User: The target is an XRE family transcriptional regulator from Hyphomicrobiales, possibly one domain of it: MLHVTEEPIHPGCVLFDDFIADFGLTFDQVAADTGIERAALDGLQYGHGAITAEIALRLARYFSTTPEFWLNLQRTYDLALASKTATGIDQIRPVAAA

The starting design is a 91-residue minibinder: SREELARRLLEAAEAVVRVLERRGYGDSALADFFRDFIEQFKRRGASEADLRGGAREFRVPLRQPGLFEAPEELREAEDRLDRVIEEILAQ

A model of the two together, with the target as the first chain:
């Protein structure tokens, strides 16, 4: 089974598990250093809220990533979640492509 | 050299994508992650920050649940990538 998970992983989990924890940082340090509101970081930690473009820019500068990295994580999560929860998608007929 | 490490990192990441494509997983979320990160990394220079940042980005998909069920060929490609990542981050 190739890299399939039962549940999409929220980009906040990546932020905290693969970055904040690896650097030994606290939420307060990250909020102070990036200017991201503590409430937004709290929401991301618990799988709520979204990485906005501004948050992506701030995290990219802070962690030396690209902003696209963070936005791509959010996009992948959003599509995976929607694919599990949306109904009627398969019933949409593509516009006549012939 | 940072330029050599950057080249090796990119090559190892591209090898993972090639395995995914050969195994019929070219449309997977994992392949999409790697292709996106590869294209972004190509636009960056080889500064120490860029190299370390890129290594951390490529490490994310390697740490995702489900890697333990990967076919041997994919696991070998991922292991080669992980070794380059570890070398970069150890500097």
């Amino acid at each position: 089974m190739l890299h399939v998970t039962e549940e999409p992983i929220h980009p906040g989990c990546v932020l905290f598990d693969d970055f904040i924890a690896d650097f030994g940082l606290t939420f307060d340090q990250v909020a102070a250093d990036t200017g991201i509101e503590r409430a937004a970081l709290d929401g991301l930690q618990y799988g709520h809220g979204a990485i906005t473009a501004e948050i992506a820019l701030r995290l990219a500068r802070y962690f030396s990533t690209t902003p696209e990295f963070w936005l791509n994580l959010q996009r992948t999560y959003d599509l995976a979640l929607a694919s599990k929860t949306a109904t009627g998608i398969d019933q949409i007929r593509p516009v006549a492509a012939a | 050299s940072r330029e050599e490490l950057a080249r090796r990192l990119l090559e190892a990441a591209e090898a993972v994508v090639r395995v995914l494509e050969r195994r019929g997983y070219g449309d997977s979320a994992l392949a999409d992650f790697f292709r996106d990160f590869i294209e972004q990394f190509k636009r960056r220079g080889a500064s120490e920050a860029d190299l370390r940042g890129g290594a951390r980005e490529f490490r994310v998909p390697l740490r995702q649940p489900g890697l333990f069920e990967a076919p041997e060929e994919l696991r070998e490609a991922e292991d080669r990538l992980d070794r380059v990542i570890e070398e970069i981050l150890a500097q």

Where do they meet?

Expert: Binder helices 2 and 3 cover a hydrophobic patch that includes target Val14, Phe19, Phe23, Phe69 and Leu73. Around it, binder Glu57 hydrogen-bonds to the backbone of target Thr66, while binder Asp36, Arg59 and Arg63 form salt bridges with target Arg75, Asp22 and Asp18, respectively. All structures here are predictions, and every binding outcome is computed from them rather than measured.

User: What does R44E do, in the loop after binder helix 2?

Expert: Predicted affinity decreases sharply. Arg44 rests against target Thr66, whereas the glutamate mutant has no reliable placement. Reversing the charge may be unfavorable near target Glu68.

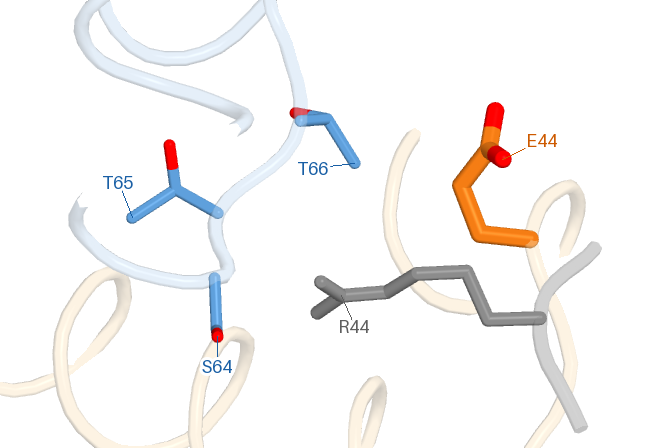
R44E, with the old side chain gray, the new one orange, and target Ser64, Thr65 and Thr66 blue. Here and below, any dashes link polar atoms that lie close in one sampled model; the discussion ignores those that don't recur across predictions.

User: And L20V+R56W, in helices 1 and 3?

Expert: This mutant is far inferior by the score. Leu20 only grazes target Leu2, while Arg56 lies against target Phe19 and Phe23. With both replaced, the pose becomes uncertain, and neither substitution can be blamed alone.

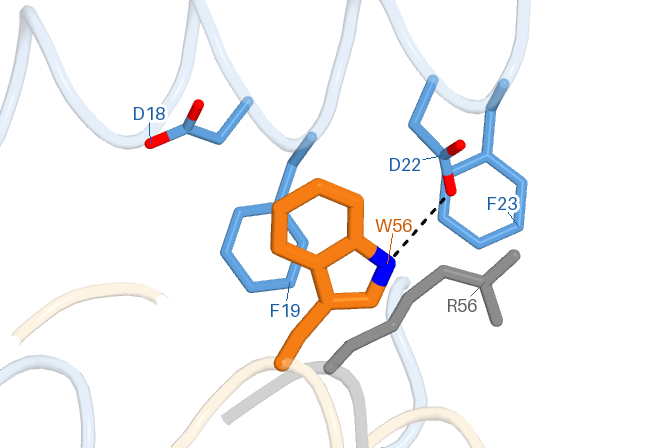
R56W beside target Asp18, Phe19, Asp22 and Phe23.

User: What about S28Y, in the loop before helix 2?

Expert: The modelled interaction gets stronger, making this the current lead. Neither serine nor tyrosine holds a steady target contact. The binder shifts position, but the contacts do not explain the gain.

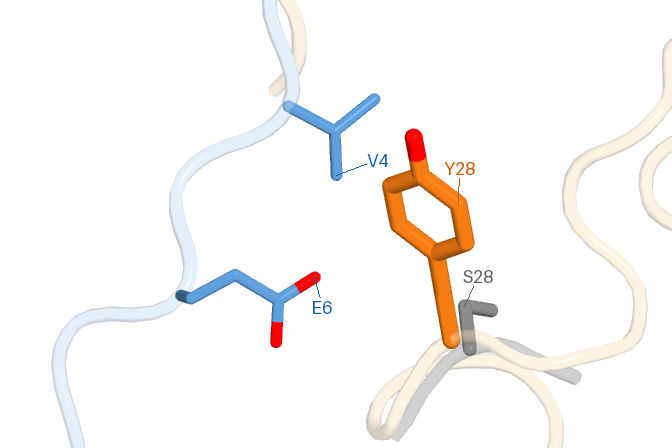
S28Y with target Val4 and Glu6.

User: How does E57Q fare in helix 3?

Expert: It is expected to be a much weaker binder. Glu57 presses against target Thr65 and Phe69 besides bonding to the Thr66 backbone. Glutamine has a similar shape yet gives no dependable pose, suggesting that the charged carboxylate matters.

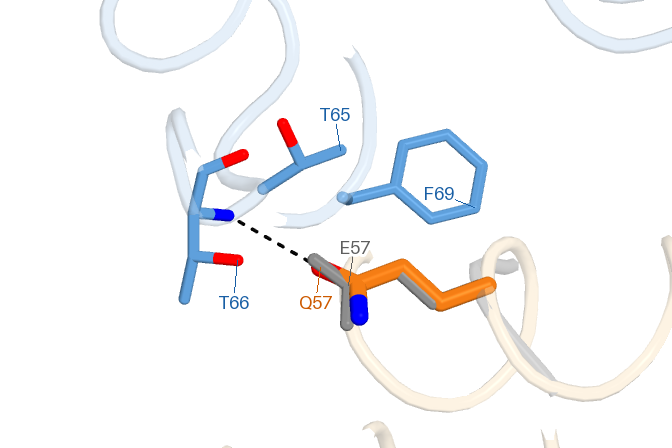
E57Q with target Thr65, Thr66 and Phe69.

User: And R59Y, on the same helix?

Expert: Predicted affinity decreases greatly. In the current lead, Arg59 pairs with target Asp22 and hydrogen-bonds to the Asp18 backbone. The mutant cannot be placed confidently, perhaps because tyrosine offers this acidic patch no positive charge.

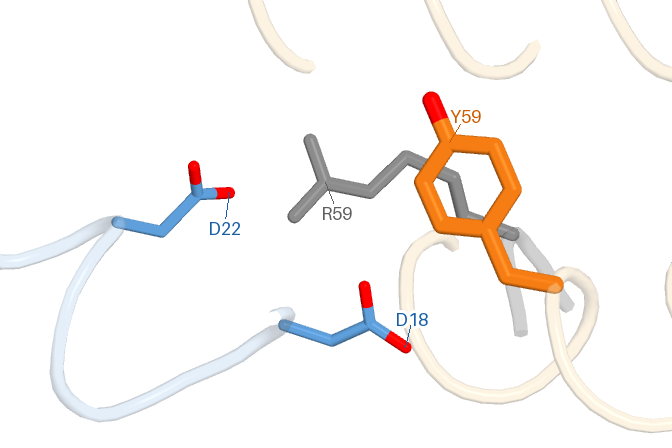
R59Y with target Asp18 and Asp22.

User: What happens with G53H, earlier in helix 3?

Expert: The modelled interaction gets much weaker. Gly53 just brushes target Phe63 and Ser64, and histidine leaves the binding mode unresolved. There may be little room for a side chain.

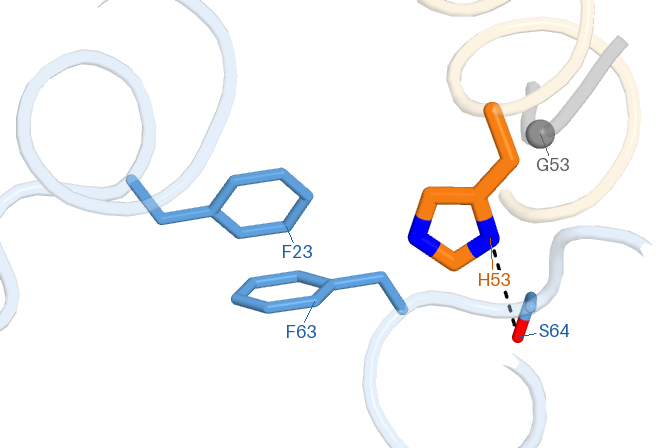
G53H with target Phe23, Phe63 and Ser64.

User: What does E57S do?

Expert: By the score, it is far inferior, and no convincing pose emerges. Serine is uncharged and probably too short to reproduce glutamate's bond to the target Thr66 backbone.

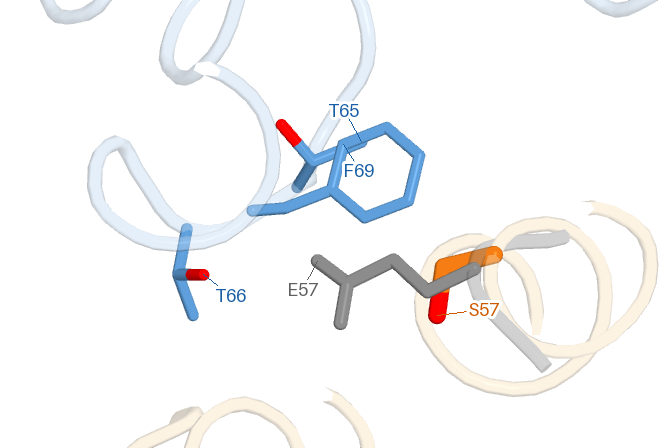
E57S laid onto the earlier design's pose, with target Thr65, Thr66 and Phe69.

User: How about Y25L+D36E, in the first loop and helix 2?

Expert: A much weaker binder is expected. Tyr25 has no stable target contact in the current lead, while Asp36 bonds to target Asn72 and Arg75. The mutant's placement is uncertain. Glutamate's extra length may fit poorly, but the substitutions are not separated.

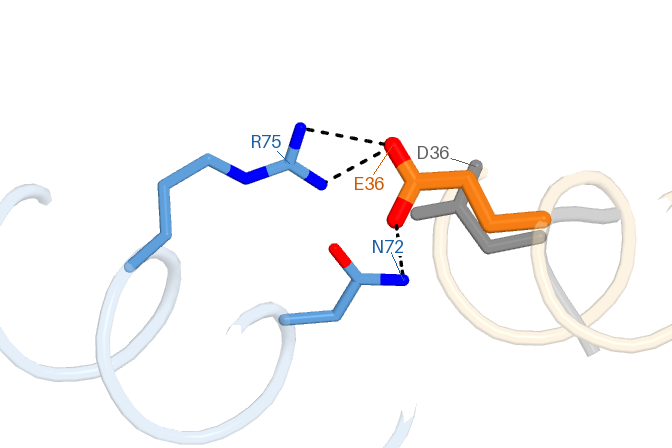
D36E with target Asn72 and Arg75.

User: And R56K?

Expert: Predicted affinity decreases steeply. In the current lead, Arg56 covers target Phe19 and Phe23 and pairs with Asp22. Lysine keeps the charge but yields no trustworthy pose, so arginine's flat guanidinium group may suit those rings better.

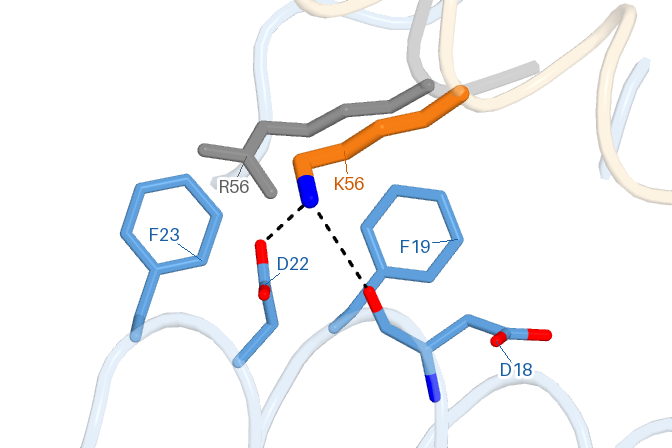
R56K with target Asp18, Phe19, Asp22 and Phe23.

User: What comes of F37M, in helix 2?

Expert: It is superior by the score and joins S28Y in the current lead. Both side chains sit against target Phe69. Binder Phe33 trades target Thr76 for Phe69, and binder Arg63 gains a salt bridge with target Asp22. Flexible methionine may let its neighbors settle more snugly.

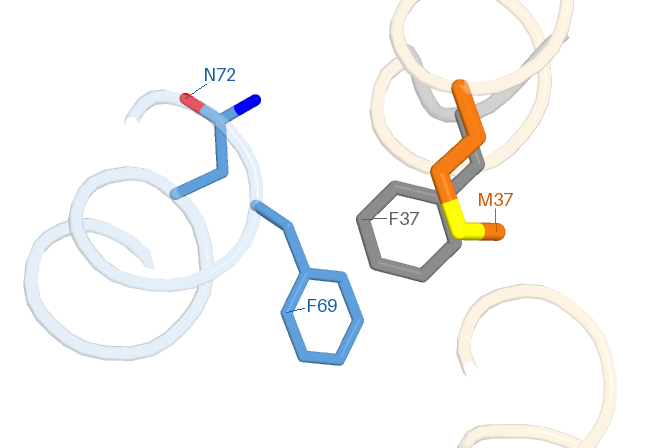
F37M with target Phe69 and Asn72.

User: What about G53L+E57S?

Expert: The modelled interaction becomes far weaker. Leu53 leans on target Ser64, while Ser57 keeps target Phe69 but loses Thr65 and the Thr66 backbone bond. The binder shifts, its Arg56 leaving target Phe19 and its Gln40 leaving target Glu68. Since E57S also fares badly alone, leucine's share is unclear.

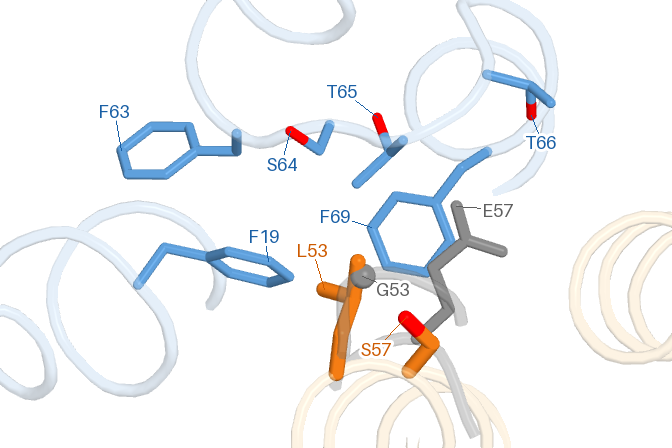
G53L+E57S with target Phe19, Phe63, Ser64, Thr65, Thr66 and Phe69.

User: And L67M, in the loop after helix 3?

Expert: Predicted affinity is about unchanged. Methionine reaches target Glu6 where leucine has no consistent partner, but this contact apparently adds little. The current lead stays.

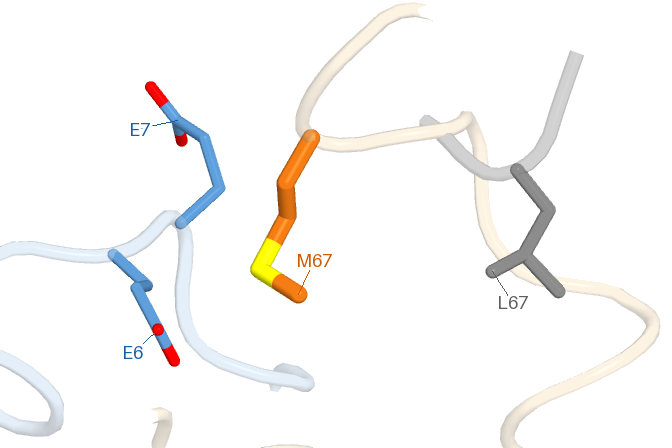
L67M with target Glu6 and Glu7, the old binder laid onto the new pose.

User: How does Y28R+M37L compare?

Expert: It is roughly level by the score and is not kept. Arg28 meets target Leu2, where tyrosine lacks a steady contact, and Leu37 retains methionine's packing against target Phe69. Binder Leu67 and Phe68 also pick up target Ile9 and Thr76, without net benefit.

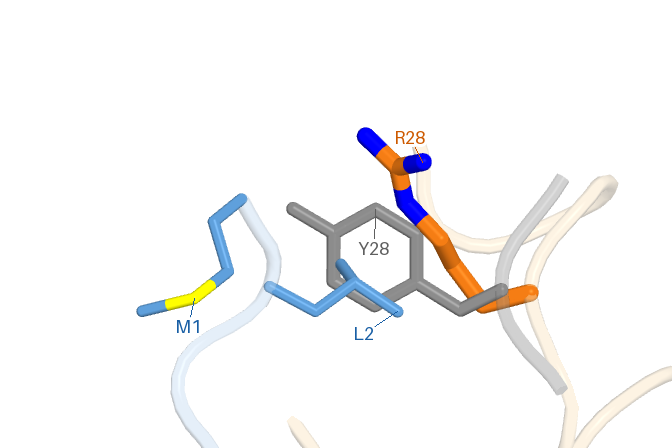
Y28R with target Met1 and Leu2.

User: What does A49E do, near the start of helix 3?

Expert: The modelled interaction stays about as strong, so alanine remains. It skims target Ser64, whereas glutamate packs there and adds a hydrogen bond. The cost of removing water from the carboxylate may cancel that gain.

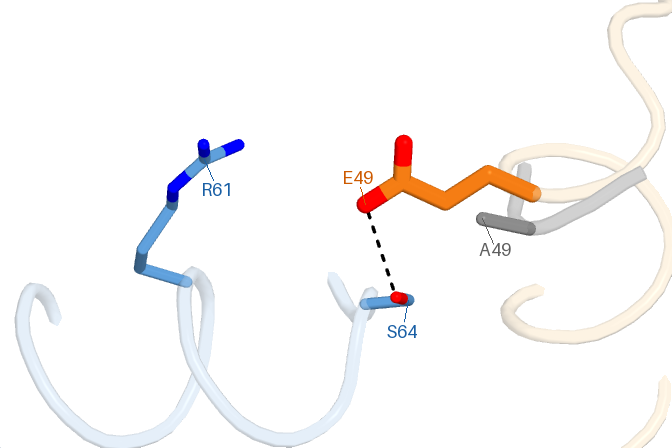
A49E with target Arg61 and Ser64.

User: And Y28W?

Expert: Predicted affinity hardly moves, and Tyr28 stays. Unlike tyrosine, tryptophan rests on target His3, but extra packing from this loop position seems to count for little.

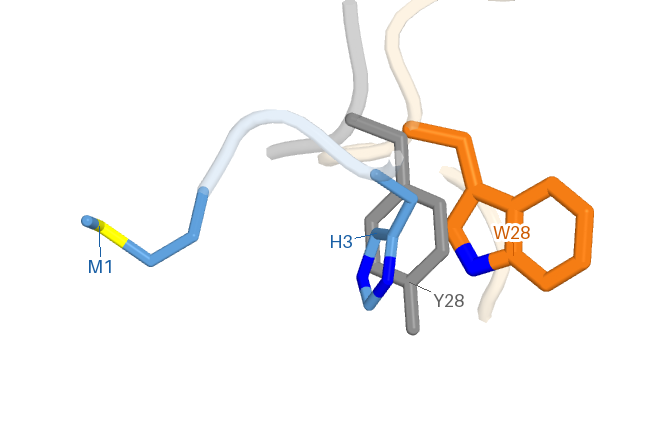
Y28W with target Met1 and His3.

User: What about D36S+L74A, in helices 2 and 4?

Expert: This is expected to be a much stronger binder and becomes the current lead. Ser36 gives up aspartate's bonds to target Asn72 and Arg75, only grazing Asn72, and binder Asp32 takes over both. Binder Ala29 gains a backbone-to-backbone hydrogen bond with target His3. Position 74 has no steady target contact before or after. Smaller side chains may let helix 2 seat better, but neither substitution can be credited alone.

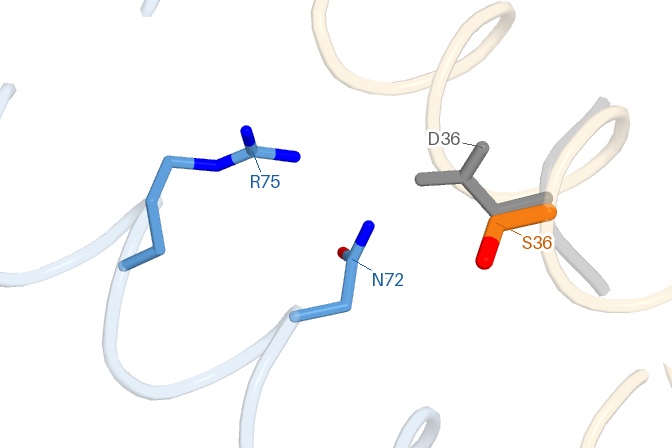
D36S with target Asn72 and Arg75.

User: How does E57M+E69K fare, in helix 3 and the following loop?

Expert: Predicted affinity decreases by a wide margin. Met57 preserves packing against target Thr65 and Phe69 but loses the hydrogen bonds to Thr66. Binder Lys69 loses glutamate's packing and hydrogen bond with target His3. This fits a need for the carboxylate at 57, though either substitution could contribute.

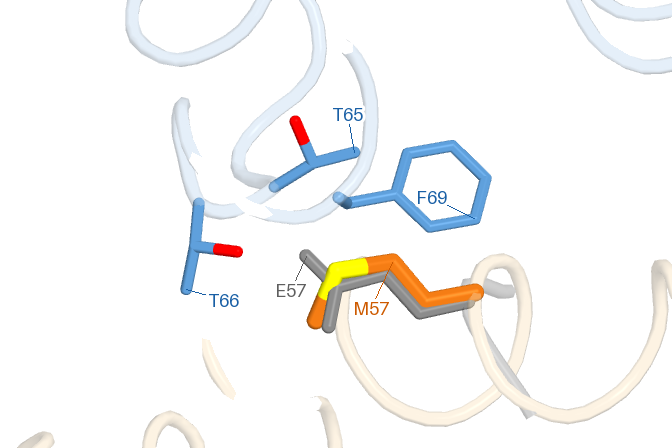
E57M with target Thr65, Thr66 and Phe69.

User: And R56S?

Expert: The modelled interaction gets weaker. Serine still touches target Phe19 but loses Phe23, probably for lack of reach. Binder Asp32 also loses its bond to target Asn72, and binder Arg44 leaves target Thr66.

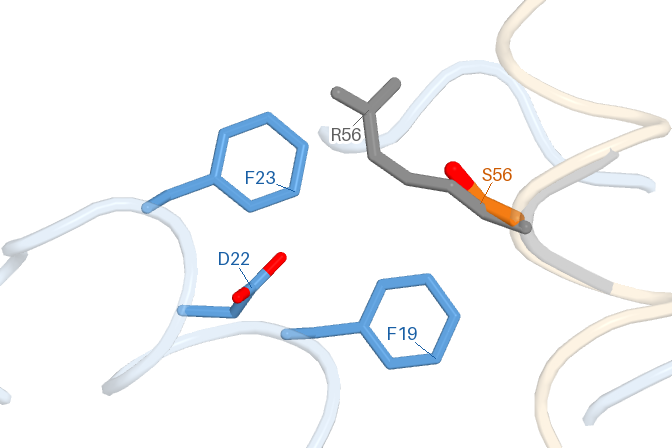
R56S with target Phe19, Asp22 and Phe23.

User: Which design is best overall?

Expert: The one carrying S28Y+F37M+D36S+L74A, which is far superior to the start by the score and has a confidently predicted interface: SREELARRLLEAAEAVVRVLERRGYGDYALADFFRSMIEQFKRRGASEADLRGGAREFRVPLRQPGLFEAPEEAREAEDRLDRVIEEILAQ

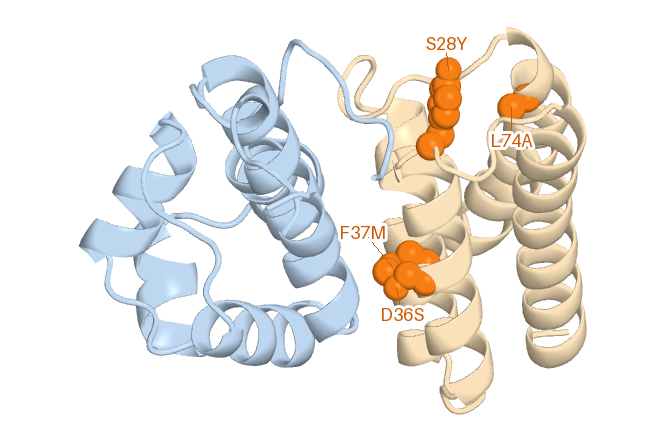
The final complex, with the target pale blue, the binder pale orange, and side chains that differ from the start as orange spheres.

User: What does this target want from a binder?

Expert: The predictions favor a hydrophobic center with precisely placed polar groups around it. Binder Phe33, Met37 and Val60 surround target Phe69, with methionine preferred to phenylalanine at 37. On helix 3, they favor glutamate at 57 to bond with target Thr66, arginine at 56 to span target Phe19 and Phe23, arginine at 59 for target Asp22, and glycine at 53. Binder Arg44 holds target Ser64 and Thr66. Small residues at binder 36 and 74 are favored as a pair, with Asp32 engaging target Asn72 and Arg75, while the binder's backbone and Glu69 hold target His3.

The predictions argue against reversing the charge at binder 44, adding bulk at 53, or replacing Arg56, Glu57 or Arg59. Even the conservative R56K and E57Q are costly, whereas extra peripheral contacts from Trp28, Glu49 or Met67 leave predicted affinity about the same.